Interviewer: The starting design is a nanobody against a UDP-glycosyltransferases domain-containing protein from Asteraceae.

The nanobody: QVQLVESGGGLVQAGDSLRLSCAASGRDLSTDSMGWFRQAPGKERERVASIRGSGGSTDYADSVKGRFTISRDNAKRTLYLQMNTLKPEDTAVYYCAAGKYYPYQYWGQGTQVTVSS

The target: MNHVVVVPYPGRGHINPLLNLCNSLSSRMNQQNRTTVFTVFVTEKWLGFLDPDPTNDIIRFATIPNVLPSERNRGSDMITFLTAVQTKMERPFTEALDRMELPVKLIIADVTMIWPFDVAKMRNIPVAAYSPMSASMFSVMHHVDLLELHHHLFADVSGVSSHF

Predicted starting complex, target first:
């Protein structure tokens, strides 16, 4: 059983494409008899918005406390929101990661988030960067041997690198 | 093995209050998230409220904010839902659920809440 931890940026245009990627990867891994479970980290508020299929046992969700302000406002509220994403989510994520019983083979994190890459590096967990705006990154993540890709250190053509 | 047993449902009038309880047994769920869900006739099940194991952070569906309060007592292994200012639209079967991840692994049998106008 392979276990992949997934850290989306907590926003509408980032979460759903990343969930679609997880479904695609799961299908490819199952065709190779490499059963993979995805644990996606979202805030409790975002879990409520997503309302995921309660029968899905391949993609599961772990929650982070509602430490982020409302994202419905723009301007100074957006800067406050982005600052909270970079500063308020790491500790609860790290605590949950360290309590996981199933070993983590890979972390997939949104390129806009800095701390997941540092957390992965400190624990010697391979990490892949994800961007919903990069077709080349999406194509790379569709390979059926994704776990082998973290051995080769990929960089997106947009200048965002995979970290290992 | 984990079991969740809801109680406290019943028939009440609009404007009344009601408190649901969910007794948990089996392993210690103090670090698991827990939540209340409801399903009205002909509708999909919806999340009502949730609470984290550590830290006690809570979240509510918009339809119940300000009226419902979720709480837990880990020493008694019990989850609560305080429902104030009940409306006919709150009529549903209410389910307790718990787990480290969603979809939650453990579910109760449900308790009926009926709010008459």
């Amino acid at each position: 059983m392979n276990h992949v931890v997934v850290v989306p940026y907590p926003g509408r245009g980032h979460i759903n494409p990343l969930l679609n990627l997880c479904n695609s990867l799961s299908s490819r891994m199952n065709q190779q008899n490499r059963t993979t479970v995805f644990t996606v980290f979202v805030t409790e508020k975002w879990l409520g918005f997503l309302d995921p299929d309660p029968t899905n046992d391949i993609i599961r969700f772990a929650t982070i406390p509602n430490v982020l302000p409302s994202e419905r406002n723009r301007g100074s509220d957006m800067i406050t929101f982005l600052t909270a994403v970079q500063t308020k989510m790491e500790r609860p994520f790290t605590e949950a990661l360290d309590r996981m019983e199933l070993p983590v083979k890979l972390i997939i994190a949104d390129v806009t988030m800095i701390w997941p890459f540092d957390v992965a590096k400190m624990r010697n967990i391979p990490v892949a960067a994800y961007s919903p705006m990069s077709a080349s990154m999406f194509s790379v993540m569709h390979h059926v041997d994704l776990l082998e890709l973290h051995h080769h250190l990929f960089a997106d053509v947009s200048g965002v690198s995979s970290h290992f | 093995q984990v079991q969740l047993v809801e109680s406290g449902g019943g028939l009440v009038q609009a404007g009344d209050s009601l408190r649901l309880s969910c007794a948990a047994s089996g392993r210690d769920l103090s670090t698991d998230s827990m939540g209340w869900f409801r399903q009205a006739p002909g509708k999909e099940r919806e999340r009502v409220a949730s609470i984290r194991g550590s830290g006690g952070s809570t979240d509510y569906a918009d339809s119940v904010k300000g009226r419902f309060t979720i709480s837990r007592d880990n020493a008694k292994r019990t989850l609560y839902l305080q429902m104030n200012t009940l409306k006919p639209e709150d009529t549903a079967v209410y389910y307790c659920a718990a787990g480290k991840y969603y979809p939650y692994q453990y579910w109760g049998q449900g308790t009926q809440v009926t709010v008459s106008s």

How does it sit?

Designer: Every structure and effect on binding here comes from computer prediction, not measurement. Numbering is sequential along each chain, with no antibody scheme.

In the binder's CDR3, Y101 lies against target T39, R60, F61 and A62, while Y102 and P103 cover adjoining surface. In CDR2, R52, S57 and D59 meet a patch formed by target E44, T63, P65 and N66.

Interviewer: What does Y101Q do to that tyrosine's contacts?

Designer: It is predicted to destabilize the complex severely, leaving no reliable binding pose. Glutamine probably cannot replace the broad, flat surface of the ring.

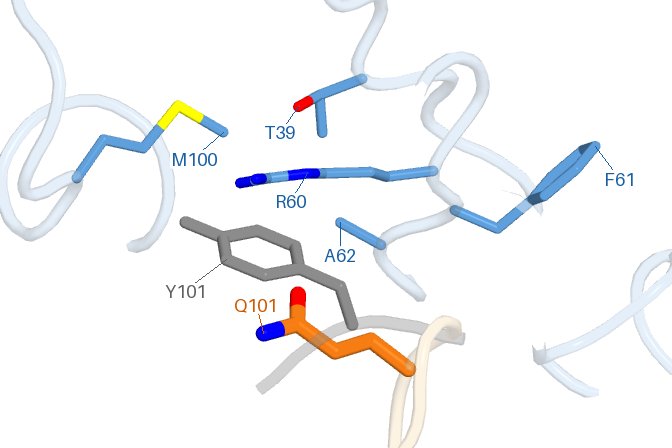
Y101Q beside target T39, R60, F61 and A62, with the old side chain gray, the new one orange and target residues blue. The close-ups each come from a single predicted structure, whose polar contacts are dashed; the text counts only contacts that most of the models share.

Interviewer: And Y101F, on the same patch?

Designer: Expected affinity is about unchanged, so the parent sequence stays. Phenylalanine keeps the tyrosine's contacts and adds target M100, while binder S57 trades contact with target P65 for a hydrogen bond to target E44. The hydroxyl appears dispensable.

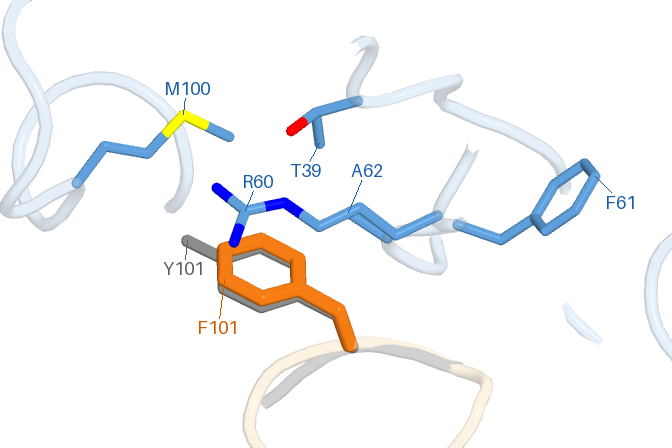
Y101F among target T39, R60, F61, A62 and M100.

Interviewer: What about Y101T there?

Designer: The modelled interface deteriorates sharply, and the nanobody has no clear placement. Threonine is short and branched, so it likely leaves much of the patch uncovered.

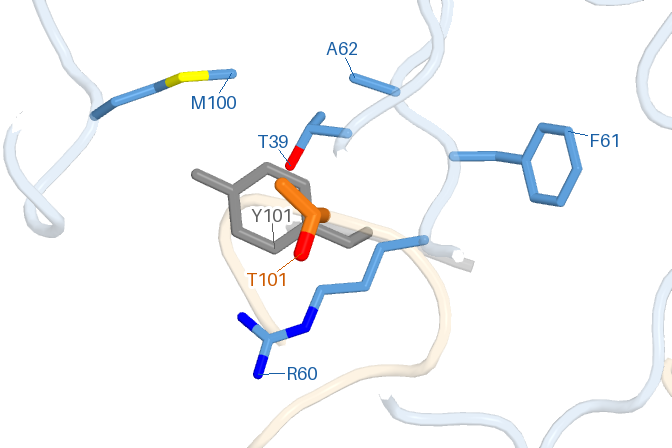
Y101T with target T39, R60, F61 and A62.

Interviewer: How does Y101W fare against those residues?

Designer: It is expected to reduce affinity, though less than glutamine or threonine. There is no dependable pose to inspect, but aromatic character may partly compensate for a ring system that is too large or differently shaped.

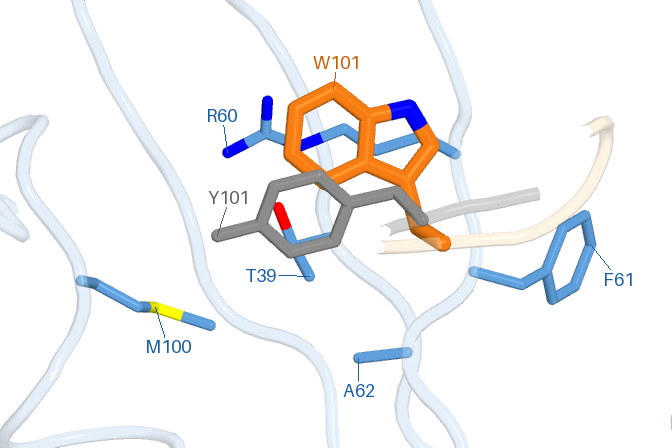
Y101W laid onto the parent's pose, near target T39, R60, F61 and A62.

Interviewer: Binder Y102 touches target L47 and P52, and its backbone hydrogen-bonds to that of target F61. What follows from Y102I?

Designer: A large predicted loss of stability, with no settled pose. Isoleucine has the backbone groups for that bond, so the likelier problem is the shape of its side chain.

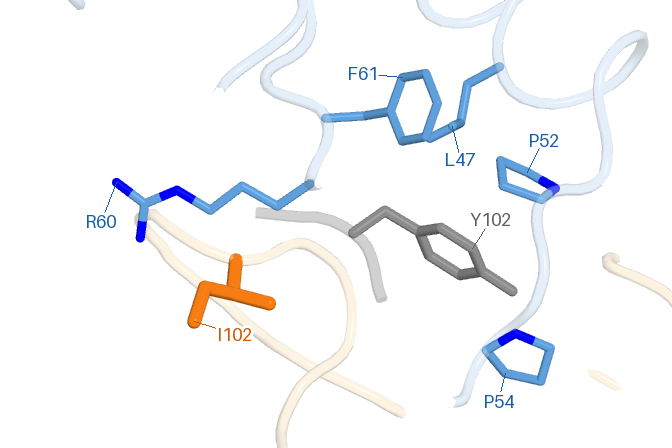
Y102I laid onto the parent's pose, beside target L47, P52 and F61.

Interviewer: Binder R52 rests on target E44 and P65 and hydrogen-bonds to the backbone of T63. What happens with R52N?

Designer: The modelled interface improves, and this design becomes the parent sequence. Asparagine only grazes target E44 and P65. However, binder S57 gains hydrogen bonds to target E44 and the backbone of N66, and binder T58 bonds to N66 through its own backbone. Removing the long arginine may let the neighbouring residues settle closer.

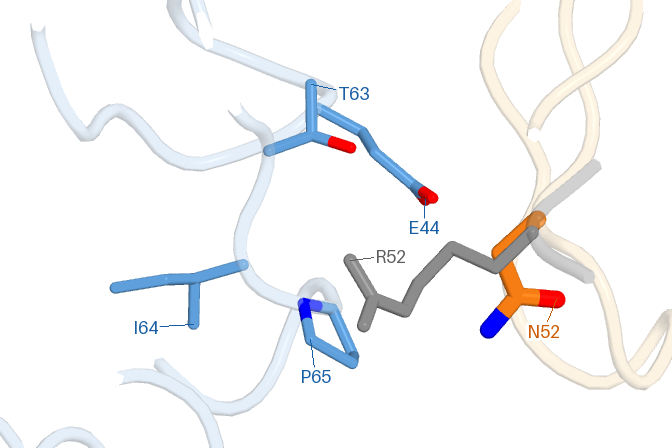
R52N with target E44, T63, I64 and P65.

Interviewer: Binder S54 makes no consistent contact with the target. What does S54Y do?

Designer: Predicted affinity stays about level, so serine remains. The tyrosine meets target P92, E95 and R99 and hydrogen-bonds to E95. Binder S33 gains a bond to target T63, and binder S50 and N52 to target E44. Meanwhile binder S57 loses its bond to that glutamate, and binder P103 leaves target R60. The gains and losses may cancel.

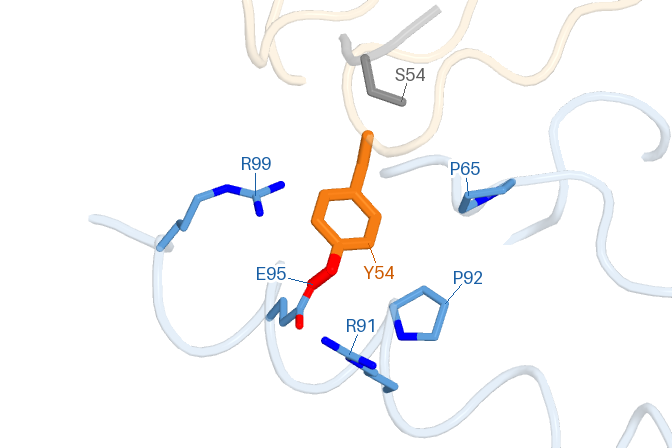
S54Y near target P92, E95 and R99, with the parent laid onto the new pose.

Interviewer: Binder G55 also lacks a regular partner. What about G55F?

Designer: It is expected to enhance affinity and joins R52N in the parent sequence. The ring lies against target P65, P92 and E95, and binder N52 hydrogen-bonds to target E44 and the backbone of T63. Binder S57 and T58 lose their bonds to target N66, and the binder's own E44 nears the like-charged target D51. Covering the nonpolar proline rings plausibly outweighs those costs.

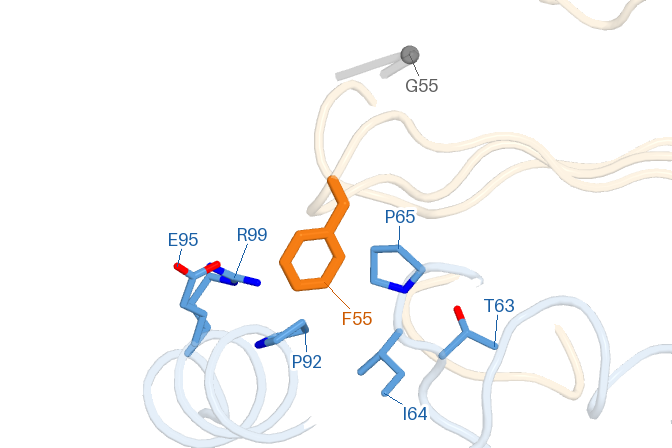
G55F near target P65, P92 and E95, with the parent laid onto the new pose.

Interviewer: Binder D59 contacts target E44 and hydrogen-bonds to N66. How does D59G compare?

Designer: It is predicted to destabilize the complex, so aspartate stays. Glycine hardly reaches target E44, and the bond to N66 is gone. That loss, perhaps with added backbone flexibility, could explain the result.

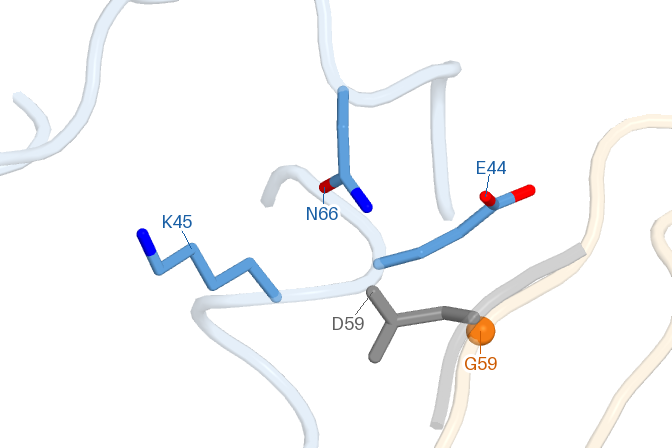
D59G with target E44, K45 and N66.

Interviewer: Binder Y102 now lies against target F61 as well as L47 and P52. What does Y102N bring?

Designer: The modelled interface deteriorates greatly, with no trustworthy pose. A small polar amide is probably a poor partner for these nonpolar side chains.

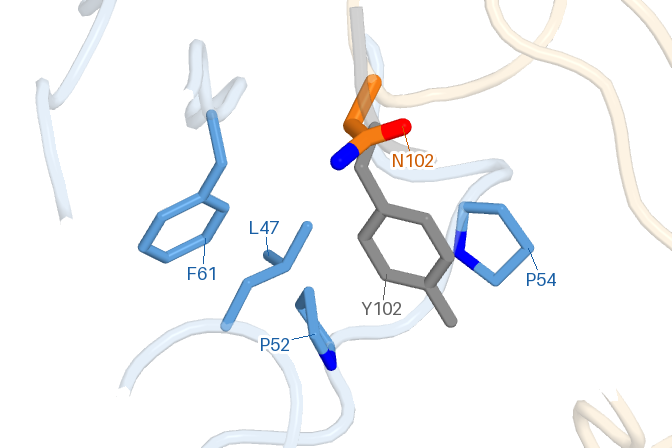
Y102N beside target L47, P52, P54 and F61.

Interviewer: In the current parent sequence, S54 just brushes target R99. What does S54Y do here?

Designer: It is predicted to stabilize the complex and is carried forward. Tyrosine lies along target E95 and R99 and hydrogen-bonds to R99, with no contacts lost elsewhere. The same substitution is neutral without G55F, so binder F55 may position the loop to let tyrosine add contacts without disturbing others.

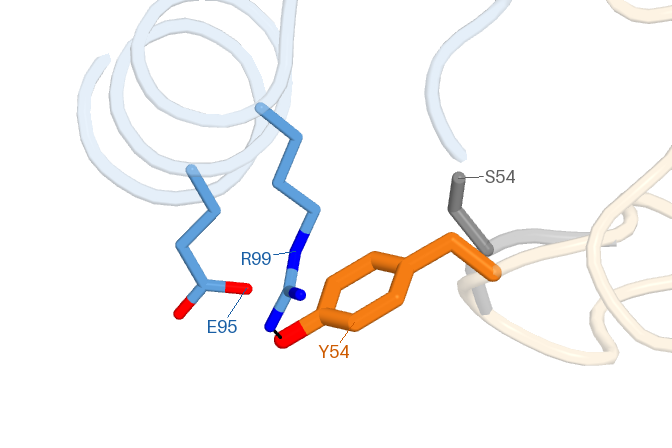
S54Y with target E95 and R99.

Interviewer: Binder S57 hydrogen-bonds to target E44 and touches P65. What about S57F?

Designer: It is expected to reduce affinity steeply, and no convincing pose emerges. Phenylalanine lacks the hydrogen-bonding hydroxyl and probably crowds a close approach.

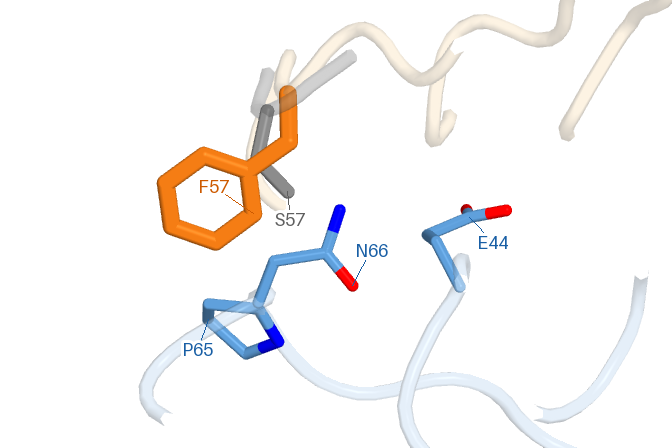
S57F beside target E44, P65 and N66.

Interviewer: Binder P103 sits against target P54. How does P103L fare?

Designer: The predicted complex is much less stable, and its arrangement is uncertain. Proline restricts the backbone, so it may hold CDR3 in a shape that leucine cannot maintain.

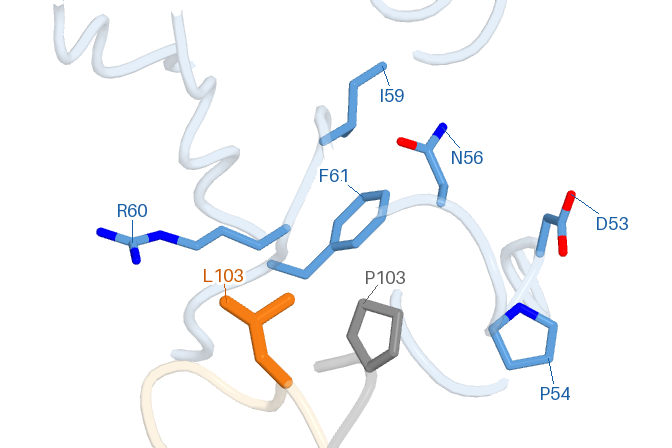
P103L laid onto the parent's pose, near target D53, P54 and R60.

Interviewer: What does Y102D do where the tyrosine meets target L47, P52 and F61?

Designer: It is predicted to destabilize the complex heavily, leaving the pose unresolved. The ring is lost, and burying a charge against that nonpolar surface is likely costly.

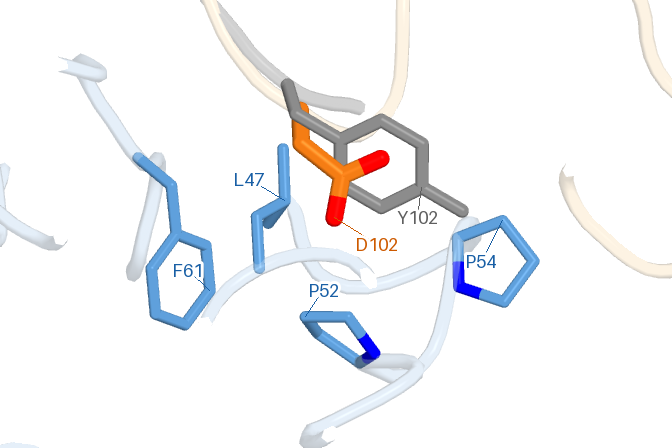
Y102D laid onto the parent's pose, beside target L47, P52 and F61.

Interviewer: And Y102L, facing the same residues?

Designer: Expected affinity falls a long way, again without a reliable placement. Isoleucine, asparagine, aspartate and leucine all fare poorly, which suggests that this site needs tyrosine's shape or reach, and that hydrophobicity alone is insufficient.

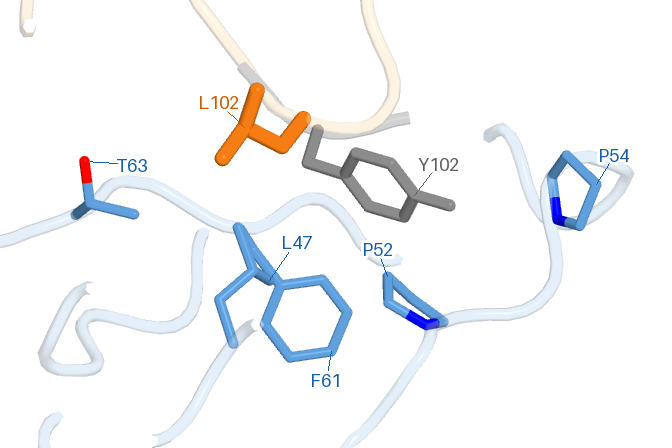
Y102L with target L47, P52, P54 and F61.

Interviewer: Which design comes out best overall?

Designer: R52N+S54Y+G55F. Its modelled interface improves greatly over the start, although confidence in that interface is only moderate.

Its sequence: QVQLVESGGGLVQAGDSLRLSCAASGRDLSTDSMGWFRQAPGKERERVASINGYFGSTDYADSVKGRFTISRDNAKRTLYLQMNTLKPEDTAVYYCAAGKYYPYQYWGQGTQVTVSS

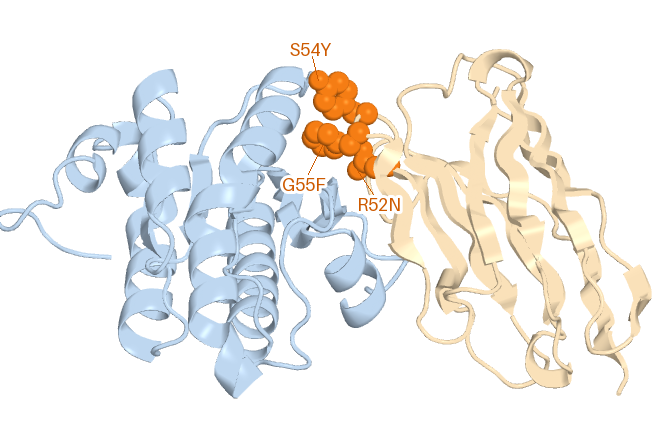
The whole final complex, with the target pale blue, the binder pale orange and the R52N+S54Y+G55F side chains as orange spheres.

Interviewer: What does this target want from a binder?

Designer: In CDR3, the predictions favor tyrosine or phenylalanine at 101 against target T39, R60, F61 and A62. They favor tyrosine at 102, covering target L47 and P52 and pairing backbones with F61, and proline at 103 against target P54.

In CDR2, they favor phenylalanine at 55 over target I64, P65, P92 and E95, and, alongside it, tyrosine at 54 reaching target E95 and R99. Around target E44, they prefer compact polar side chains: binder N52 and S57 hydrogen-bond to it, while binder D59 bonds to target N66 and forms a salt bridge with K45.

They argue against glutamine, threonine or tryptophan at 101, nonaromatic residues at 102, leucine at 103, a bulky ring at 57 and glycine at 59.